Reading an antibody interface with a Clostridioides regulator

The starting design is an antibody Fv that sits against the helices and loops of a helix-turn-helix transcriptional regulator from Clostridioides. Every structure and binding change here is a computational prediction, not an experimental observation.

Target: MLKQARKNKNLTQKQLSKIANISQSYISRLEQDIFINSPTIRQIISLSKALDISAYKLSNYFINKENAYNKKR

Starting design: VH: EVQLQQSGAELVKPGASVKLSCKASGYTFTDYYYYWVKQRPGQGPEWIGEIDPKNDKTKFNEKFKSKATLTVDKSSSTAYIQLSSLTSEDSAVYYCSSGKGSRMGLSSDSYWGQGTTLTVSS VL: DVVMTQTPKFLLVSAGDRVTITCKASQSIFKKLAWYQQKPGQSPKLLIYYAILRATGVPDRFTGSGYGTDFTFTISAVQAEDLAVYFCQQADSYPPTFGGGTKLEIK

This is the structural model for those sequences.
């Protein structure tokens, strides 16, 4: 979801980092299929504004990702 | 090379309608939104509206929604604006512009036609 | 509609000078602001998008900054070919709206 939304805007991870004020390395981790961390609500809002996507859809994406990780533990 | 080639200058009488064209080349026509912008001398541009050629979905500035109609012809890679019930207030340069996604100015991909001068005679 | 208030309206400078143009939005637009250059007799050209990103092929002397309602566009060392009108444009909400423009002339 996040990677495709960024590509749809023709943005690099570095460019999105500057727009959303989120480190490029953290954006790279958030785009990976593996779960490491969930972003803060503030970060979700910044990403949703930068990418013109629903903050609710983006929240659900990360909630589902964390739930899936917890099942595999 | 990307080009947006607009139709030539128009001189029309009040009350008439006019249809202006914008032919795109150098990229896949349906990958871009098409925007129309009005500019009168000494003034900042005014956004008229946009059209997504994939689904013909349009958005208009409320000021222009009864004045302007936006269409595309995918087979000729051409965007159109029709302006109706013309008055002297419609005399301006009209630009077509294309870019990635809705609302102009959010992508490095920004292409502009040369503009079409419309003069509505008194 | 979001009103974009652009200042100054006119600048007369010497080559090599630093130029600063500001735009204020009537409401927060995050970073969804563009800067355009319009040379005499030409269509606008995008220089900056998302307030801070240079468009492809735009020289490094053109920079943008800002967030929320207050935005700044800078030319670090003005060149003769920079003679133009410069516009800001918000892209946060419909309709996209432009500032009134800044005419830049070089002595």
């Amino acid at each position: 979801m996040l990677k495709q939304a960024r590509k749809n805007k023709n943005l690099t991870q570095k460019q999105l980092s500057k727009i959303a004020n989120i480190s490029q390395s953290y954006i790279s981790r958030l785009e990976q299929d593996i779960f490491i961390n969930s972003p803060t609500i503030r970060q979700i809002i910044s990403l949703s504004k930068a990418l013109d996507i629903s903050a609710y859809k983006l929240s659900n994406y990360f909630i589902n990702k964390e739930n899936a990780y917890n099942k595999k533990r | 090379e990307v080009q947006l080639q607009q139709s030539g200058a128009e001189l029309v009488k009040p009350g008439a309608s006019v249809k202006l064209s914008c032919k795109a080349s150098g990229y896949t026509f349906t990958d871009y939104y098409y925007y129309w912008v009005k500019q009168r001398p000494g003034q900042g541009p005014e956004w008229i509206g946009e059209i997504d050629p994939k689904n013909d979905k349009t958005k208009f500035n409320e000021k222009f929604k009864s004045k302007a109609t936006l269409t595309v012809d995918k087979s000729s890679s051409t965007a159109y604006i029709q302006l109706s019930s013309l008055t002297s207030e419609d005399s301006a340069v009209y630009y077509c512009s294309s870019g990635k996604g809705s609302r102009m100015g959010l992508s490095s991909d920004s292409y502009w036609g040369q503009g079409t001068t419309l003069t509505v005679s008194s | 509609d979001v009103v974009m208030t652009q200042t100054p309206k006119f600048l007369l400078v010497s080559a090599g000078d630093r130029v600063t143009i500001t735009c204020k939005a009537s409401q927060s637009i995050f970073k969804k602001l563009a800067w355009y250059q319009q040379k005499p007799g030409q269509s606008p050209k995008l220089l900056i998008y998302y307030a801070i990103l240079r468009a492809t092929g735009v020289p490094d002397r053109f920079t943008g900054s800002g967030y929320g309602t207050d935005f700044t566009f800078t030319i670090s060392a003005v060149q003769a070919e920079d003679l133009a009108v410069y516009f800001c444009q918000q892209a946060d909400s419909y309709p996209p709206t432009f500032g009134g423009g800044t005419k830049l002339e070089i002595k």

Numbering runs sequentially along each chain, and binder residues are marked VH or VL. VL makes most of the contacts. VL F30, K31, Y50 and L53 surround target I19, with VL F30 also reaching target K49 and A50. VL I52 rests against target K18, and VL Y49 hydrogen-bonds to target Q15. VL K32 and VH R103 form salt bridges with target D52, while VH D109 hydrogen-bonds to target N10. Each candidate is made from, and compared with, the incumbent, the best design so far.

What happens to binding when VL carries Y to W at position 49 and Y to F at position 50? Predicted binding improves, and this candidate becomes the incumbent. Framework residue VL W49 trades the hydrogen bond to target Q15 for contact with Q15 and L11. VL F50 stays against target I19 but loses the hydrogen bond to the target's A50 backbone. Broader nonpolar contact may outweigh the lost bonds, though neither edit can be credited alone.

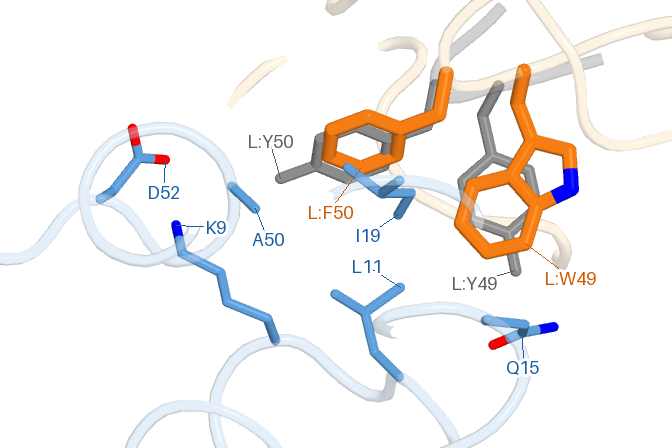
VL Y to W at position 49 and Y to F at position 50, with old side chains gray, new ones orange, and target residues including L11, Q15, I19 and A50 blue. Throughout, dashed lines are the polar contacts of just the one model drawn; only those that persist from model to model count as bonds in the text.

Would you estimate that VH K to E at position 100, with VL F to Y at position 50, improves, impairs or maintains binding? It likely impairs it, so the incumbent stays. VH K100 only grazes target N10, whereas the glutamate hydrogen-bonds to it. VL Y50 regains its bond to target A50 and touches L11. These added contacts do not explain the decline.

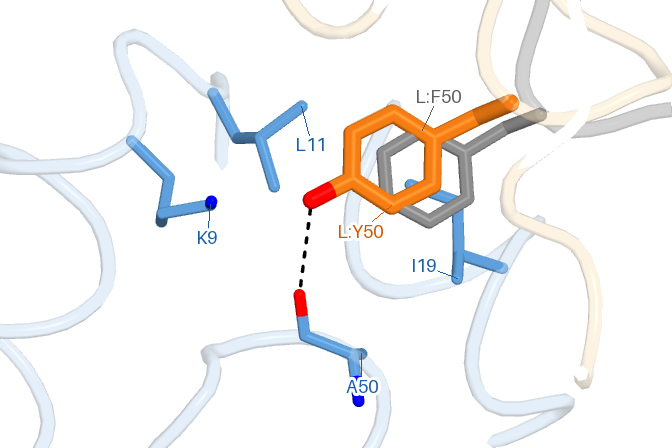
VL F to Y at position 50, with target L11, I19 and A50.

Does VH R to K at position 103, with VL F to L at position 30 and F to Y at position 50, weaken or strengthen the association? It weakens it greatly in the prediction. The candidate cannot be placed reliably, so its contacts are unknown. The edits disturb both a salt bridge to target D52 and the aromatic cover over target I19, and either could matter.

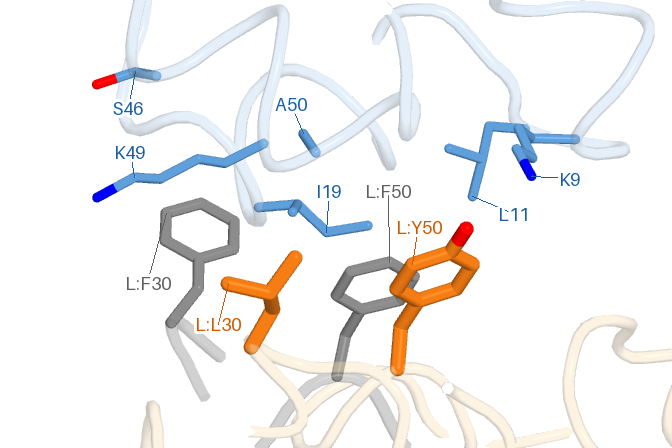
VL F to L at position 30 and F to Y at position 50, with target I19, K49 and A50.

If VL took F to V at position 30 and W to Y at position 49, would binding suffer? Yes, it is predicted to suffer badly, again without a trustworthy pose. Valine is probably too short to span target I19, K49 and A50 as phenylalanine does, but the tryptophan against target L11 goes at the same time.

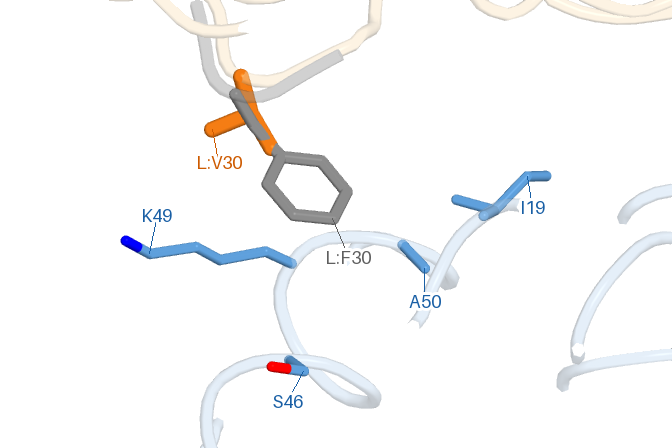
VL F to V at position 30, with target I19, K49 and A50.

How about VH R to E at position 103, with VL K to R at position 31 and L to V at position 53: good idea or bad? Bad, by the prediction; binding drops. The salt bridge from VH 103 to target D52 disappears, as expected when an acid replaces a base. VL R31 keeps the backbone bond to target I19 but loses that to K18, and the shorter VL V53 also lets go of K18. VL I52 newly touches target I19, apparently too little to compensate.

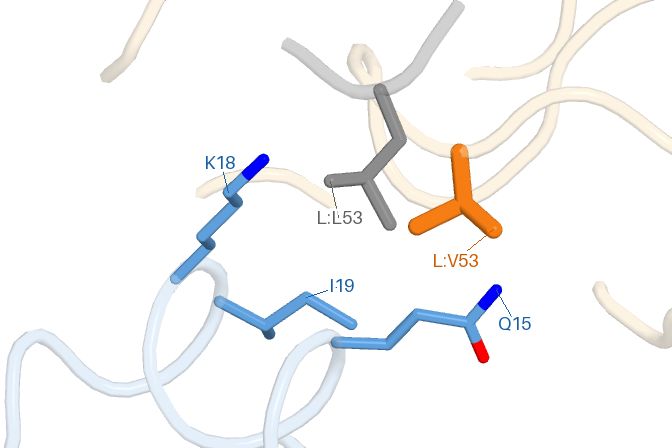
VL L to V at position 53, with target Q15, K18 and I19.

What happens with VH R to K at position 103, plus VL W to Y at position 49 and F to Y at position 50? Binding probably deteriorates. The tyrosines recover their original hydrogen bonds, but contact with target L11 goes, as does the bond from VL K31 to the target's I19 backbone. VH K103 stays positive yet fails to hold target D52, suggesting that arginine's reach and shape matter.

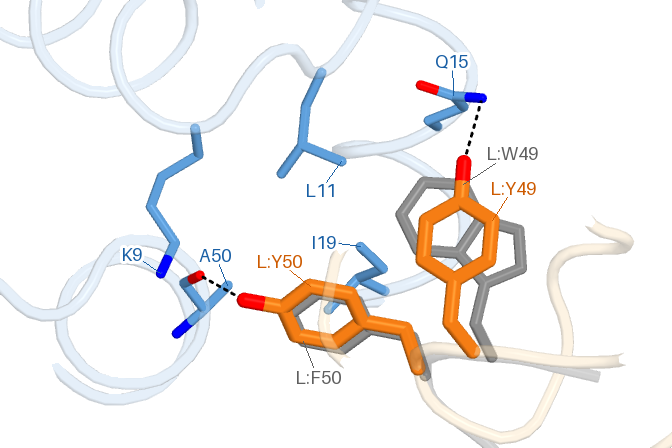
VL W to Y at position 49 and F to Y at position 50, with target L11, Q15, I19 and A50.

What is your estimate for VH K to N at position 100, with VL K to G at position 32 and F to L at position 50? Binding is likely much impaired, and no dependable pose emerges. In the incumbent, VL K32 bonds to the target's K49 backbone and pairs with D52. Glycine has no side chain for either job, a plausible cause, although leucine also removes a ring from beside target I19.

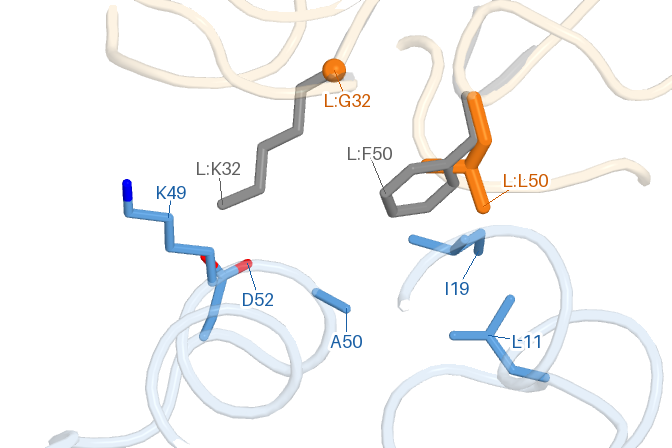
VL K to G at position 32 and F to L at position 50, laid onto the earlier design's pose, with target I19, K49 and D52.

Does VH K to N at position 100, with VL F to Y at position 50, weaken or strengthen the association? Neither: predicted binding is about level, and the incumbent stays. VH N100 hydrogen-bonds to target N10, and VL Y50 bonds to target A50 and touches L11, while VL K31 loses its bond to target I19. The glutamate candidate carries the same tyrosine, so asparagine appears to suit VH 100 better than glutamate does.

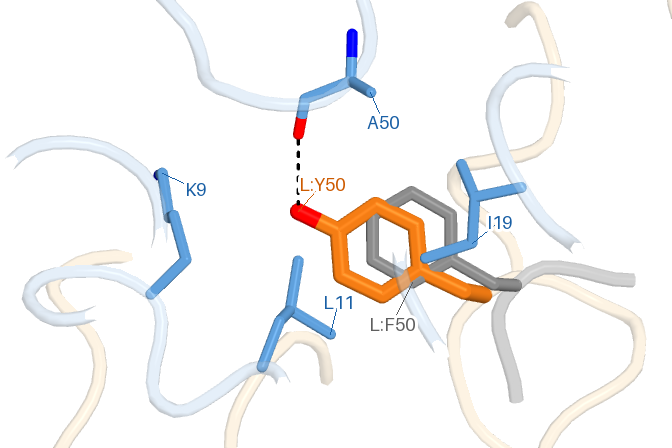
VL F to Y at position 50, with target K9, L11, I19 and A50.

If VL took F to Y at position 30, K to Y at position 31 and F to Y at position 50, would binding suffer? Yes, severely, according to the prediction. VL Y30 keeps target K49 but leaves I19 and A50, perhaps because its hydroxyl fits poorly there. VL Y31 touches target I19 without the lysine's backbone bonds. Extra contacts from VL Y50 and I52 do not rescue the candidate.

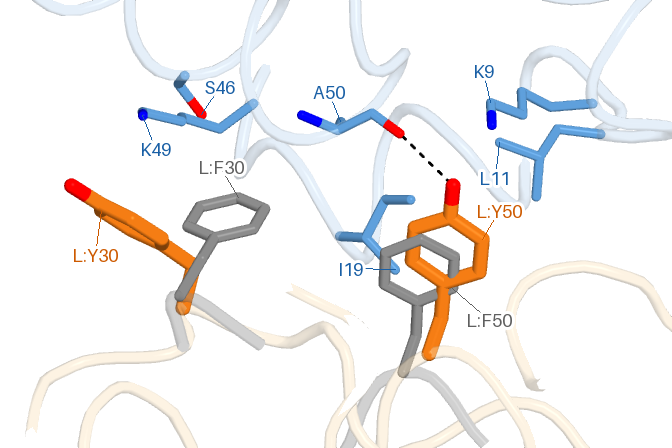
VL F to Y at positions 30 and 50, with target L11, I19, K49 and A50.

And VH G to N at position 101: good idea or bad? Good; predicted affinity rises, and this becomes the incumbent. The glycine makes no lasting contact, whereas asparagine hydrogen-bonds to target N10 and the backbone of K9. An amide can both donate and accept hydrogen bonds, which probably suits this polar spot where a helix gives way to a loop.

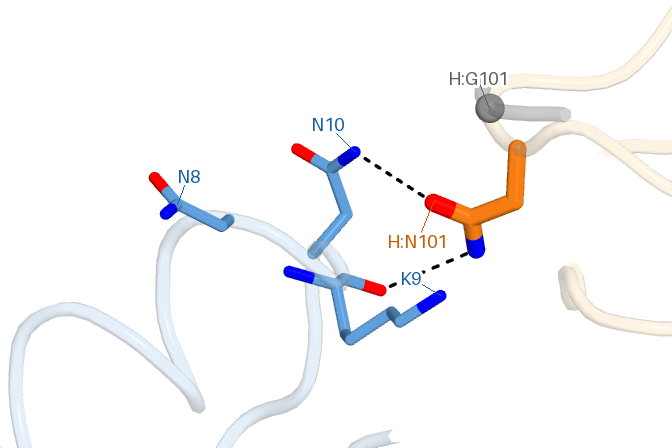
VH G to N at position 101, with target N8, K9 and N10.

What happens with VH G to S at position 99 and S to P at position 102, plus VL I to L at position 52? Binding probably improves, and all these edits pass into the new incumbent. Neither VH position holds the target before or after, and VL L52 rests against target K18 just as isoleucine does. The contacts leave the gain unexplained; a stiffer CDR-H3 loop is one possibility.

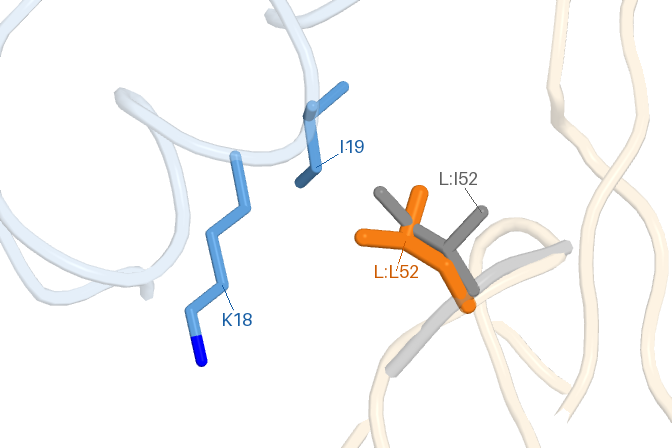
VL I to L at position 52, with target K18 and I19.

Would you expect VH R to Y at position 103, with VL F to Y at position 30 and K to T at position 31, to improve, impair or maintain binding? It likely impairs it greatly. VH Y103 merely brushes target D52, VL Y30 retains only target K49, and VL T31 loses the backbone bonds and scarcely reaches target I19. VH K100 and N101 also lose their hold around target N10, so the damage seems to spread beyond the edits.

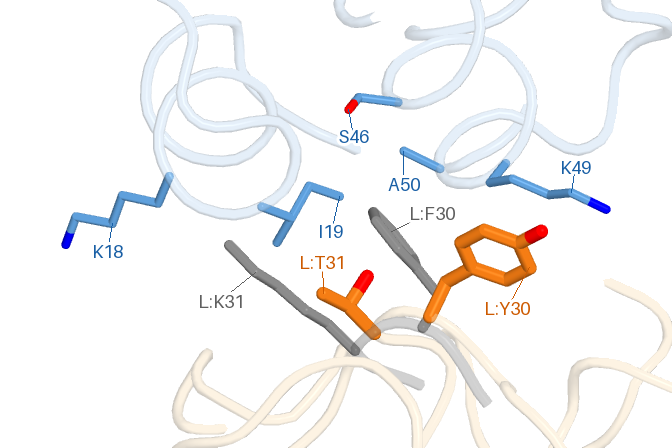
VL F to Y at position 30 and K to T at position 31, with target K18, I19, K49 and A50.

Does VL F to L at position 30, on its own, weaken or strengthen the association? It weakens it sharply in the prediction. Leucine keeps target K49 but loses I19 and A50. Being hydrophobic seems insufficient without the broad, flat ring.

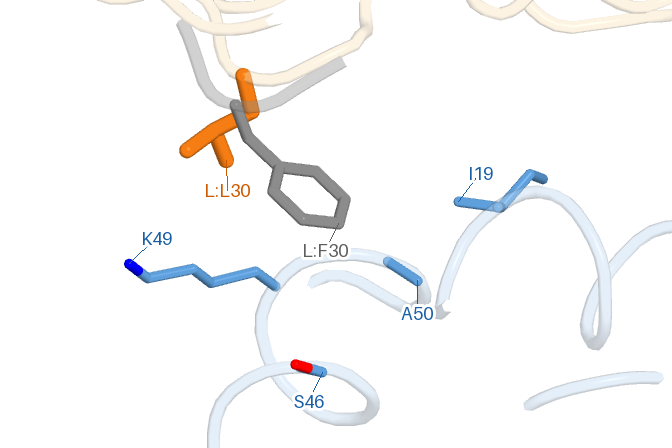
VL F to L at position 30, with target I19, K49 and A50.

If VL took F to G at position 30, would binding suffer? Yes, the predicted loss is large. With no side chain, this position has no persistent contact with target I19, K49 or A50, presumably leaving that patch poorly covered.

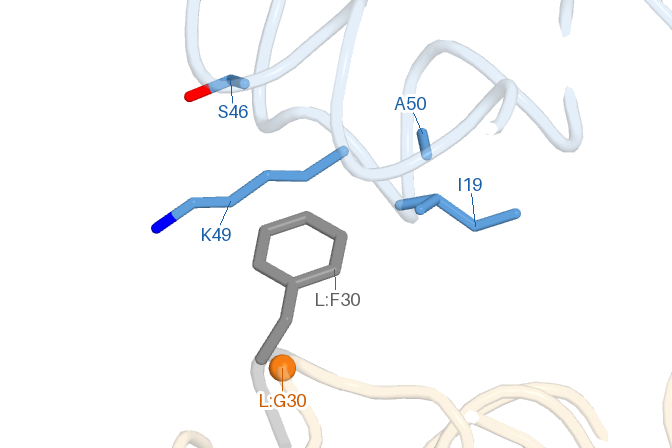
VL F to G at position 30, with target I19, K49 and A50.

What about VL F to S at position 30: good idea or bad? Bad; predicted binding drops steeply. Serine only skims target K49, and a small polar side chain seems a poor substitute for a ring on this largely nonpolar surface.

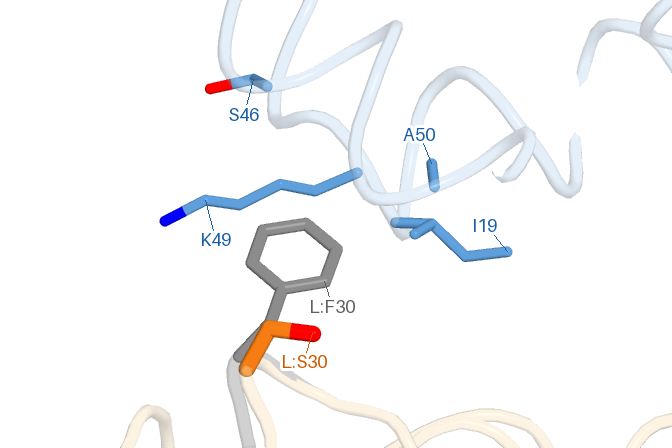
VL F to S at position 30, with target I19, K49 and A50.

The best design overall therefore carries VH S99, N101 and P102 with VL W49, F50 and L52. It is predicted to bind far better than the starting design, with moderate confidence in the modelled interface.

Final design: VH: EVQLQQSGAELVKPGASVKLSCKASGYTFTDYYYYWVKQRPGQGPEWIGEIDPKNDKTKFNEKFKSKATLTVDKSSSTAYIQLSSLTSEDSAVYYCSSSKNPRMGLSSDSYWGQGTTLTVSS VL: DVVMTQTPKFLLVSAGDRVTITCKASQSIFKKLAWYQQKPGQSPKLLIWFALLRATGVPDRFTGSGYGTDFTFTISAVQAEDLAVYFCQQADSYPPTFGGGTKLEIK

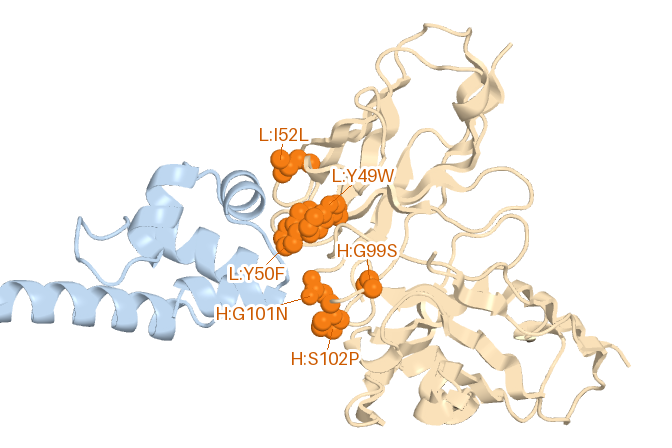
The whole final complex, with the target pale blue, the binder pale orange, and side chains that differ from the start as orange spheres.

So what does this target want? The predictions most clearly favor phenylalanine at VL 30, spanning target I19, K49 and A50. They also favor an amide at VH 101 for target K9 and N10. The remaining evidence comes from combined edits. It supports tryptophan at VL 49 with phenylalanine at VL 50, covering target L11, Q15 and I19, and leucines at VL 52 and 53 beside target K18. It supports keeping lysine at VL 31 for the target's K18 and I19 backbone, and both VL K32 and VH R103 for target D52, even though that arginine lies near the positive target K9.

The predictions argue against smaller or more polar residues at VL 30, against giving up the salt bridges to target D52, and against assuming that an extra hydrogen bond always helps.